# A nanobody against ribosomal protein uS8

The starting design is a 119-residue nanobody modelled against small ribosomal subunit protein uS8. Every structure and outcome described here is computed, and none comes from a binding measurement.

Target sequence: MTMTDPIADFLTRLRNANSAYHDEVTLPHSKLKANIAEILKREGYISDYRTEDARVGKSLVVQLKYGPSRERSIAGLRRVSKPGLRVYAKSTNLPRVLGGLGVAIISTSSGLLTDRQAARQGVGGEVLAYVW

Starting binder sequence: QVQLQESGGGLVQPGGSLRLSCAASGFTVNSYIMSWVRQAPGEGREWVSTILANSNNTYYADSVKGRFTIARDNVKNTLYLLMDSLKSDDTAVYYCARFDLDNFKYMYWGQGTQVTVSS

This is the structural model for those sequences.
Amino acid sequence: MTMTDPIADFLTRLRNANSAYHDEVTLPHSKLKANIAEILKREGYISDYRTEDARVGKSLVVQLKYGPSRERSIAGLRRVSKPGLRVYAKSTNLPRVLGGLGVAIISTSSGLLTDRQAARQGVGGEVLAYVW
Amino acid sequence: QVQLQESGGGLVQPGGSLRLSCAASGFTVNSYIMSWVRQAPGEGREWVSTILANSNNTYYADSVKGRFTIARDNVKNTLYLLMDSLKSDDTAVYYCARFDLDNFKYMYWGQGTQVTVSS
């Protein structure tokens, strides 16, 4: 369809690599993607990420995480706010992913936060994605 | 028509055990993300546990981890919550719920079954 949604592309590459049990996935770097990766690492969905120089620009390398019985740490990913249909949430009505099982990634004036972090800070913003 | 019916609640002493059942009709339990959610008096609903569709991946709230077990019986089309080492804080109405990925919310709920842990 379109490659005008870099976040959706990032999530799709993560989903595909995770489904195939790859150790790593490499894609073009951006600050936004790196900030998403930081949330995924801190919340336990990936083991690590790093930035590498590429032939043109930089690459983001994400190290995927699997349990001892090969259970995937990422069970699902959902792109929420899209260029054609933005989704926002107020600090008083932040989304709960699967009742609290997962996290929502919120773009706020203070940067990217989880739904729990945004609630603690009393801020709302654009709902970028759900992860569980 | 989708229906969920919980049973197995009751009065139990601290440290005791209960098994909750959720009989499902109108759909196959294994094909959906299924959860237990509880509500204590005067409080909001609190997610307890989830089992993923077509897998045995299970997840638990920190408050119940290690004490509760979610399980599915595909033959009986029934979801279970095995509760061990019960505490007074576990007193609540327990609901079985089916998650709807299209709307990204729990859209089907049972009537609930009361669990009371008396101190």

Residues are numbered sequentially along each chain, not by an antibody scheme. Both chains have an L101.

The binder gathers around a hydrophobic target loop. Its I33 (CDR1), F99 and Y106 (both CDR3) surround target L98, with Y106 also hydrogen-bonding to that residue's backbone. Framework W47 covers target G99, G100 and L101, while T50 and Y59 of CDR2 also meet target L101. Along the neighbouring strands, binder L101 makes a backbone hydrogen bond to target R78 and leans on target W132, and binder F104 lies against target V97, Y130 and W132.

Each trial modifies the best design so far, called the parent. All substitutions are in the binder.

## Trial 1: L52->V

If L52->V were made, binding would probably be severely compromised. In the parent, this CDR2 leucine only grazes target A75, yet with the shorter, beta-branched valine the binder has no reliable placement. So slight a contact does not explain so large a loss. The starting design remains the parent.

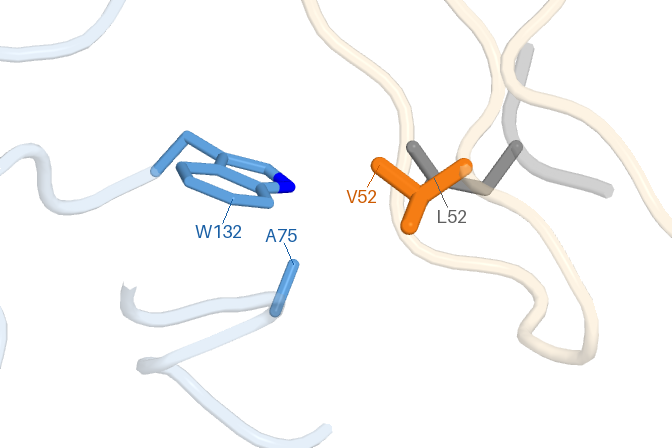
L52->V beside target A75 and W132, with the old side chain in gray, the new one in orange and target residues in blue. Only one of the repeated predictions is pictured each time, with dashes for its possible hydrogen bonds; the description keeps to bonds found in a majority of the models.

## Trial 2: F99->Y and F104->I

The pair F99->Y and F104->I is a predicted regression from the parent. The first adds a hydroxyl to the ring touching target L98, and the second removes the ring lying against target V97, Y130 and W132. The binding geometry becomes uncertain, and either change could be responsible. Neither is kept.

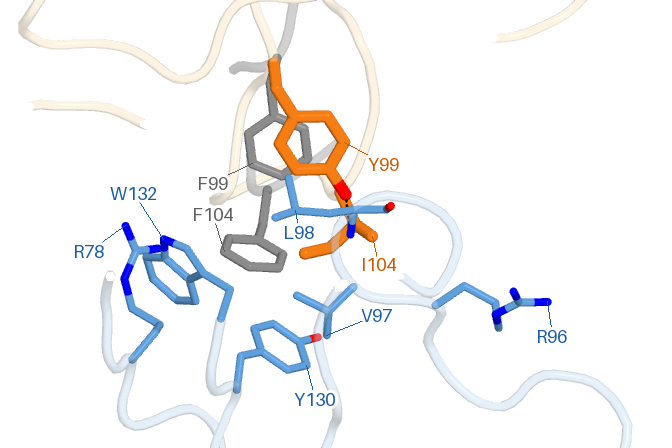
F99->Y and F104->I with target R78, R96, V97, L98, Y130 and W132.

## Trial 3: Y106->F

Y106->F is predicted to make the binder neither appreciably tighter nor looser. Phenylalanine still rests against target L98 but cannot hydrogen-bond to its backbone, and binder W47 loses touch with target G100. The hydrogen bond appears to add little, perhaps because water can satisfy the same groups. The parent keeps its tyrosine.

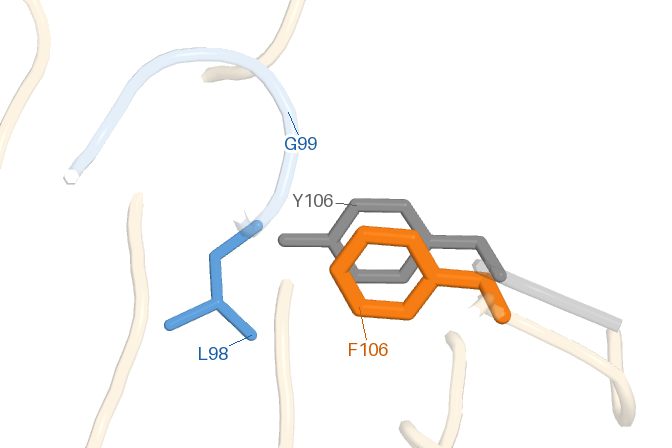
Y106->F beside target L98 and G99.

## Trial 4: L101->I and Y106->M

With L101->I and Y106->M, predicted binding goes down sharply. Isoleucine moves a branch next to the backbone that bonds to target R78, and reshapes the side chain facing target W132. Methionine replaces the ring on target L98 with a flexible chain. No dependable complex emerges to distinguish their effects, and both are discarded.

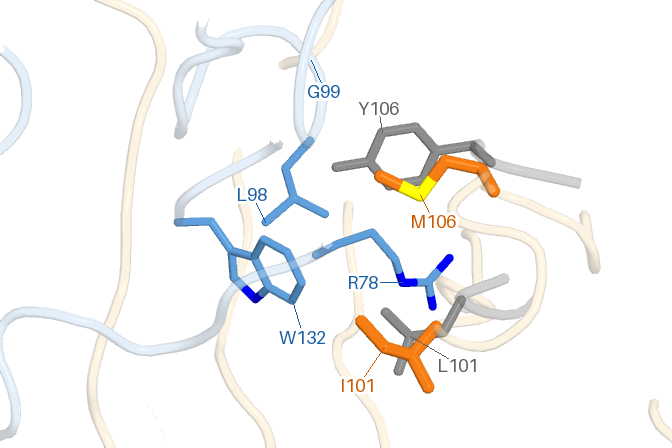
L101->I and Y106->M with target R78, L98, G99 and W132.

## Trial 5: Y106->E

Once Y106->E is introduced, the modelled interaction weakens greatly. A charged group replaces the tyrosine on target L98, and the binder's position becomes unclear. Since phenylalanine is tolerated here, the likely cost is the lost ring or a carboxylate beside a hydrophobic residue, more than the lost hydrogen bond. The parent stands.

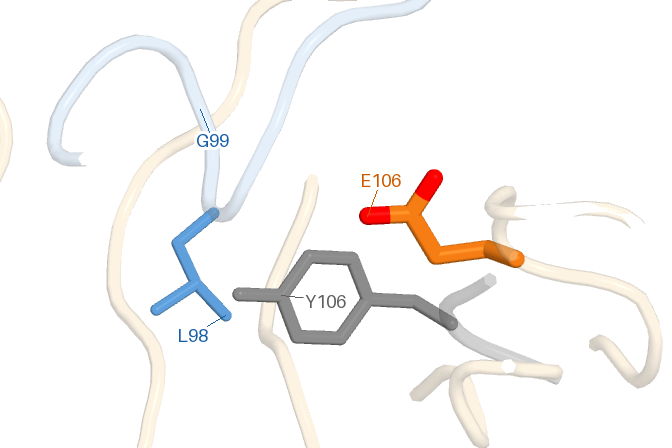
Y106->E beside target L98 and G99.

## Trial 6: F104->L

With F104->L, binding is expected to be badly compromised. The parent's phenylalanine spans target V97, Y130 and W132, whereas the leucine variant finds no convincing fit. Hydrophobicity alone seems insufficient: a broad, flat ring probably matches the target's aromatic side chains better than a smaller, branched group. F104 stays.

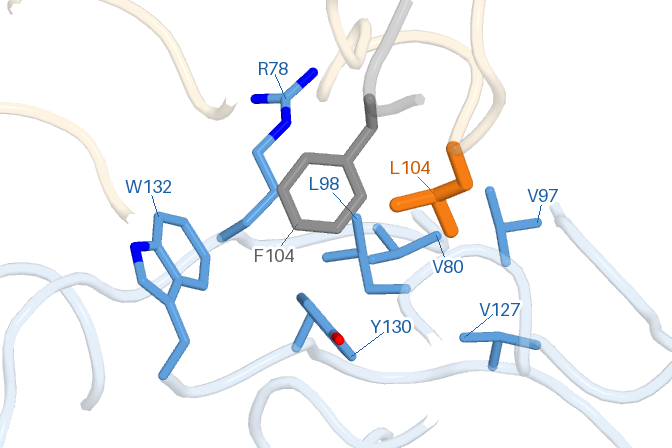
F104->L among target residues including R78, V97, Y130 and W132.

## Trial 7: L52->F and F99->L

Together, L52->F and F99->L give a large computed regression. One adds bulk at the glancing contact with target A75, and the other takes a ring away from target L98. Crowding and lost packing are both plausible, but the modelled complex is too uncertain to decide between them. The parent is unchanged.

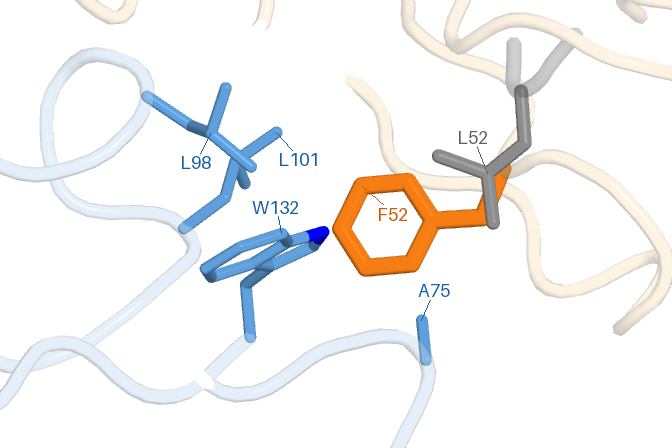
L52->F with target A75, L98, L101 and W132.

## Trial 8: I33->T and L52->T

I33->T with L52->T is predicted to make a much looser binder. The parent's I33 touches target L98, and its L52 brushes target A75. Threonine makes both positions smaller and more polar, which may thin the hydrophobic cover over this patch. The variant cannot be placed with confidence and is dropped.

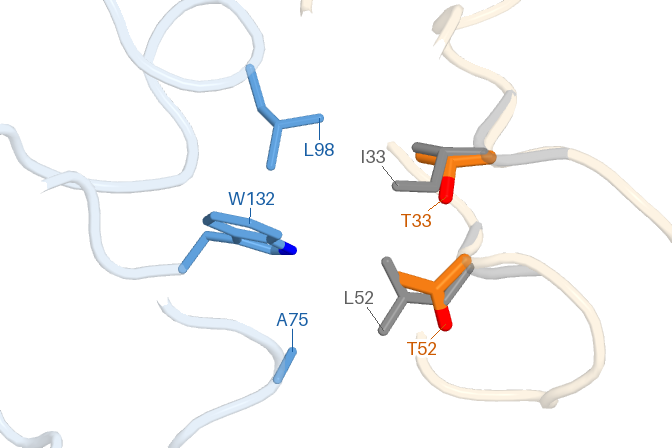
I33->T and L52->T, laid onto the parent's pose, with target A75, L98 and W132.

## Trial 9: N30->S and T50->F

With N30->S and T50->F, predicted binding goes up. Position 30 in CDR1 has no lasting target contact before or after. At position 50, threonine reaches only target L101, whereas phenylalanine also reaches target A75, L98 and W132, bridging the loop and the strands.

The neighbours adjust. Binder W47 trades target G100 for L98, binder L52 settles against target A75, and binder I33 leaves target L98. Binder Y59 gives up target L101 and hydrogen-bonds to the backbone of target R72. The new ring is a plausible source of the gain, though this trial does not separate the substitutions. Both enter the new parent.

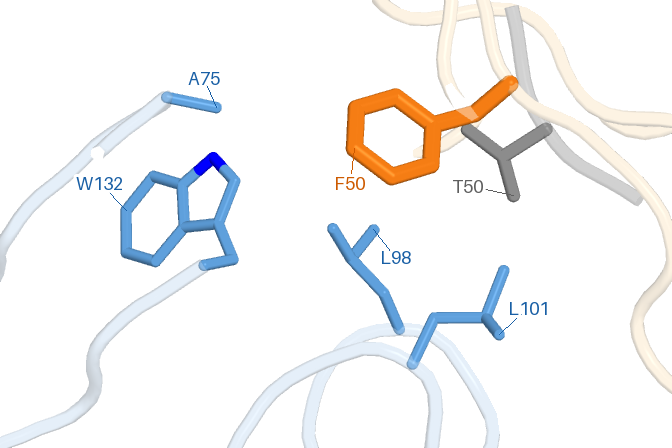
T50->F among target A75, L98, L101 and W132.

## Trial 10: F99->Y

Once F99->Y is introduced alone, the computed interaction weakens drastically. The parent's ring rests against target L98, and adding just a hydroxyl leaves the binder without a well-defined placement. The site may lack room for the oxygen, or a hydrogen-bonding partner for it. F99 is retained.

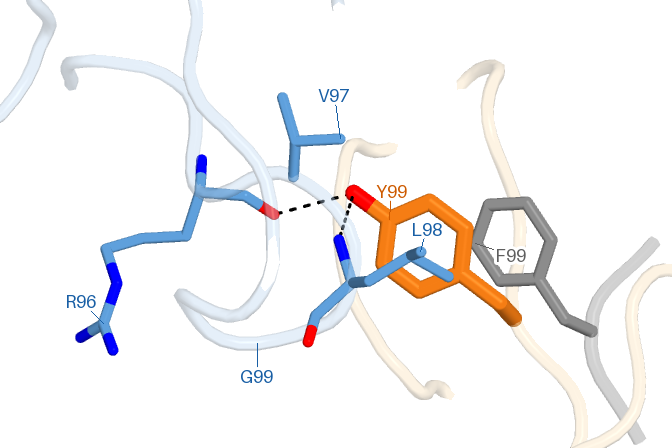
F99->Y beside target R96, V97, L98 and G99.

## Trial 11: F50->I

If F50->I were made, binding would be expected to suffer. Isoleucine holds target L98 and L101 but misses A75 and W132. Binder W47 loses target L98 and L101, while binder Y59 returns to target L101 and gives up its bond to target R72. With S30 unchanged, this supports a contribution from the ring's reach. F50 stays.

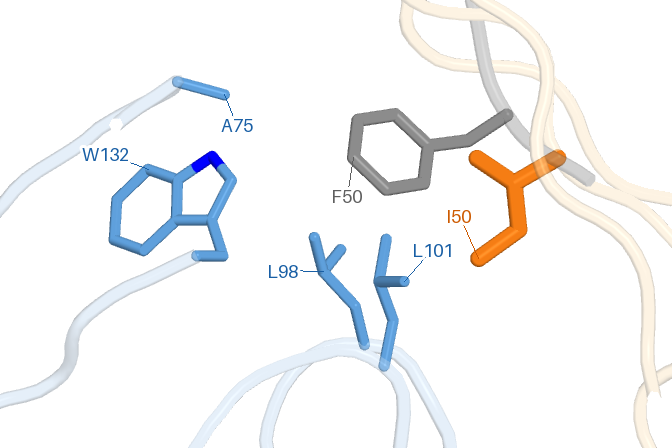
F50->I among target A75, L98, L101 and W132.

## Trial 12: N103->V

N103->V is a predicted improvement on the parent. Neither residue engages the target consistently, so contacts do not explain the gain. Valine might favor a useful CDR3 conformation between binder L101 and F104, but that is conjecture. The substitution is carried forward.

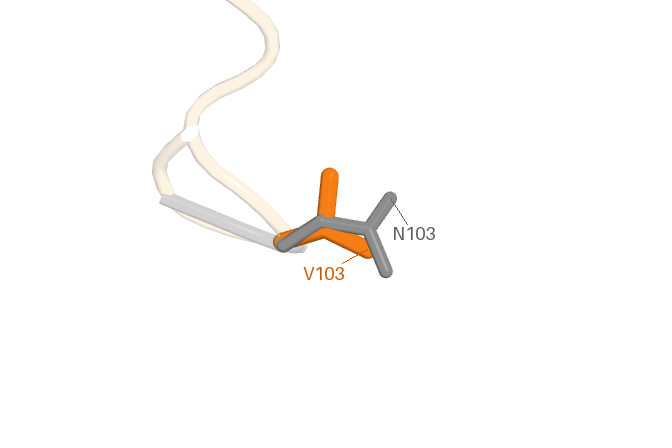
N103->V, with no target residue near enough to be drawn.

## Trial 13: N54->K

N54->K is expected to leave the binder about as tight as its parent. This CDR2 position makes no persistent target contact as asparagine or lysine, so the added length and charge are probably accommodated by solvent. The parent keeps N54.

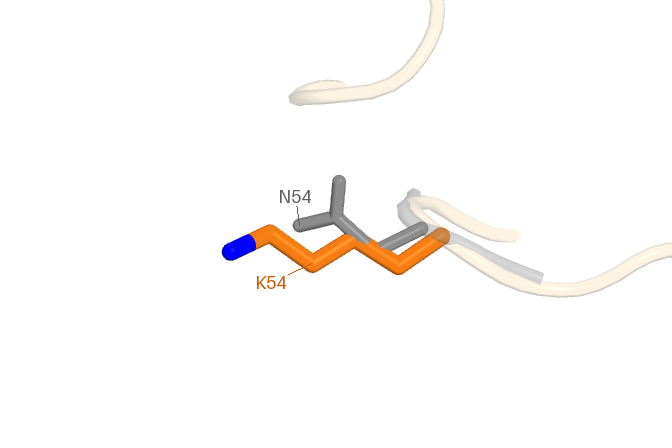
N54->K, with no target residue within drawing range.

## Trial 14: F104->Y

With F104->Y, computed binding goes down steeply. In this parent, F104 touches target R78 as well as V97, Y130 and W132, while the tyrosine variant has no trustworthy bound arrangement. The ring is preserved, which suggests that the hydroxyl's size or polarity suits the site poorly. The substitution is rejected.

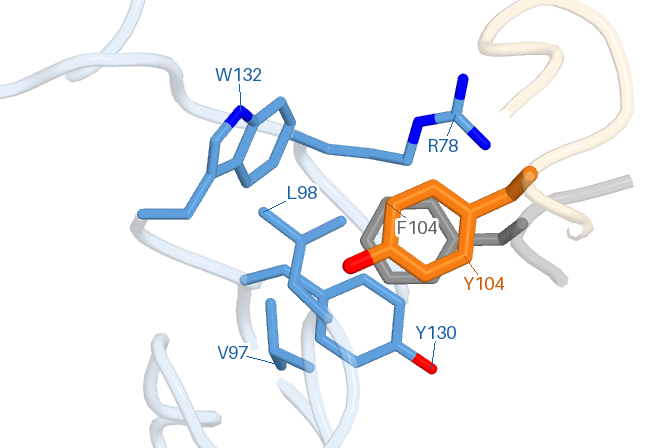
F104->Y with target R78, V97, L98, Y130 and W132.

## Trial 15: F99->W and F104->A

Once F99->W and F104->A are introduced, the predicted interaction weakens severely. Tryptophan enlarges the ring at target L98, while alanine removes most of the side chain that meets target R78, V97, Y130 and W132. Either could account for the lack of a clear binding mode, and neither is adopted.

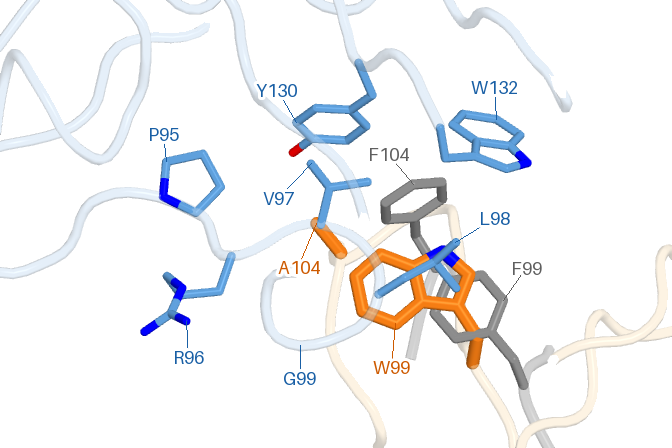
F99->W and F104->A with target P95 through G99, Y130 and W132.

## Trial 16: L52->V

If L52->V were made in the current parent, predicted binding would improve. Leucine sits against target A75, whereas valine only skims it, so added contact there is not the explanation. The same substitution is strongly unfavorable in the starting design, which lacks S30, F50 and V103. Perhaps a smaller residue helps only once the bulky F50 is nearby. This variant becomes the parent.

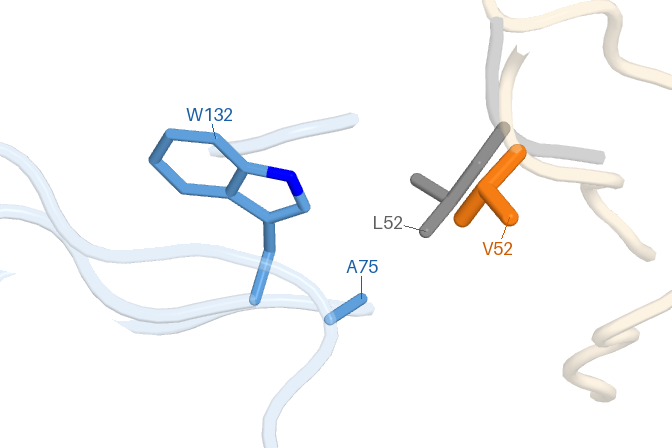
L52->V beside target A75 and W132.

## Trial 17: F104->Y

In the parent carrying V52, F104->Y is a large predicted regression. Tyrosine keeps the contacts with target Y130 and W132, but loses target V97 and meets target R78. The hydroxyl may shift the ring away from the nonpolar valine, consistent with the poor fit inferred in trial 14. The parent keeps F104.

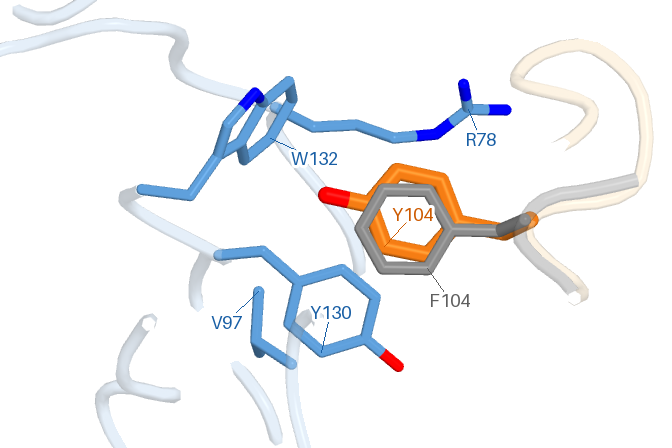
F104->Y with target R78, V97, Y130 and W132.

## The final design

The best design is that of trial 16, carrying N30->S, T50->F, L52->V and N103->V. It is predicted to bind far better than the starting design, and its interface is modelled with confidence.

Final binder sequence: QVQLQESGGGLVQPGGSLRLSCAASGFTVSSYIMSWVRQAPGEGREWVSFIVANSNNTYYADSVKGRFTIARDNVKNTLYLLMDSLKSDDTAVYYCARFDLDVFKYMYWGQGTQVTVSS

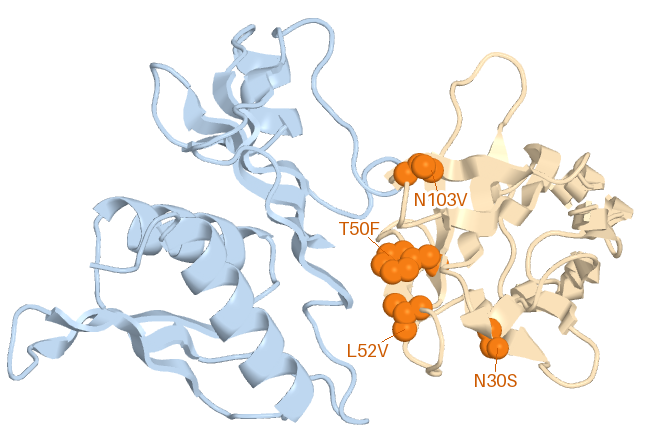
The final complex, with the target in pale blue, the binder in pale orange and side chains that differ from the start as orange spheres.

## What this target wants from a binder

The predictions favor aromatic cover running from the target's V97 to L101 loop onto strand residues A75, Y130 and W132. Binder F50 bridges these regions, reaching further than threonine or isoleucine. Binder F104 covers target V97, Y130 and W132, while binder W47, F99 and Y106 enclose target L98. At binder position 106, tyrosine and phenylalanine serve about equally, and the final design does without the original hydrogen bond. Polar anchoring comes from binder Y59, bonded to the backbone of target R72, and binder L101, with its backbone hydrogen bond to target R78.

Valine is favored at binder position 103 and, in the later background only, at 52, although contacts explain neither preference. The predictions argue against a hydroxyl on the ring at binder position 99 or 104, a smaller aliphatic side chain at 50 or 104, and a negative charge in place of the ring at 106.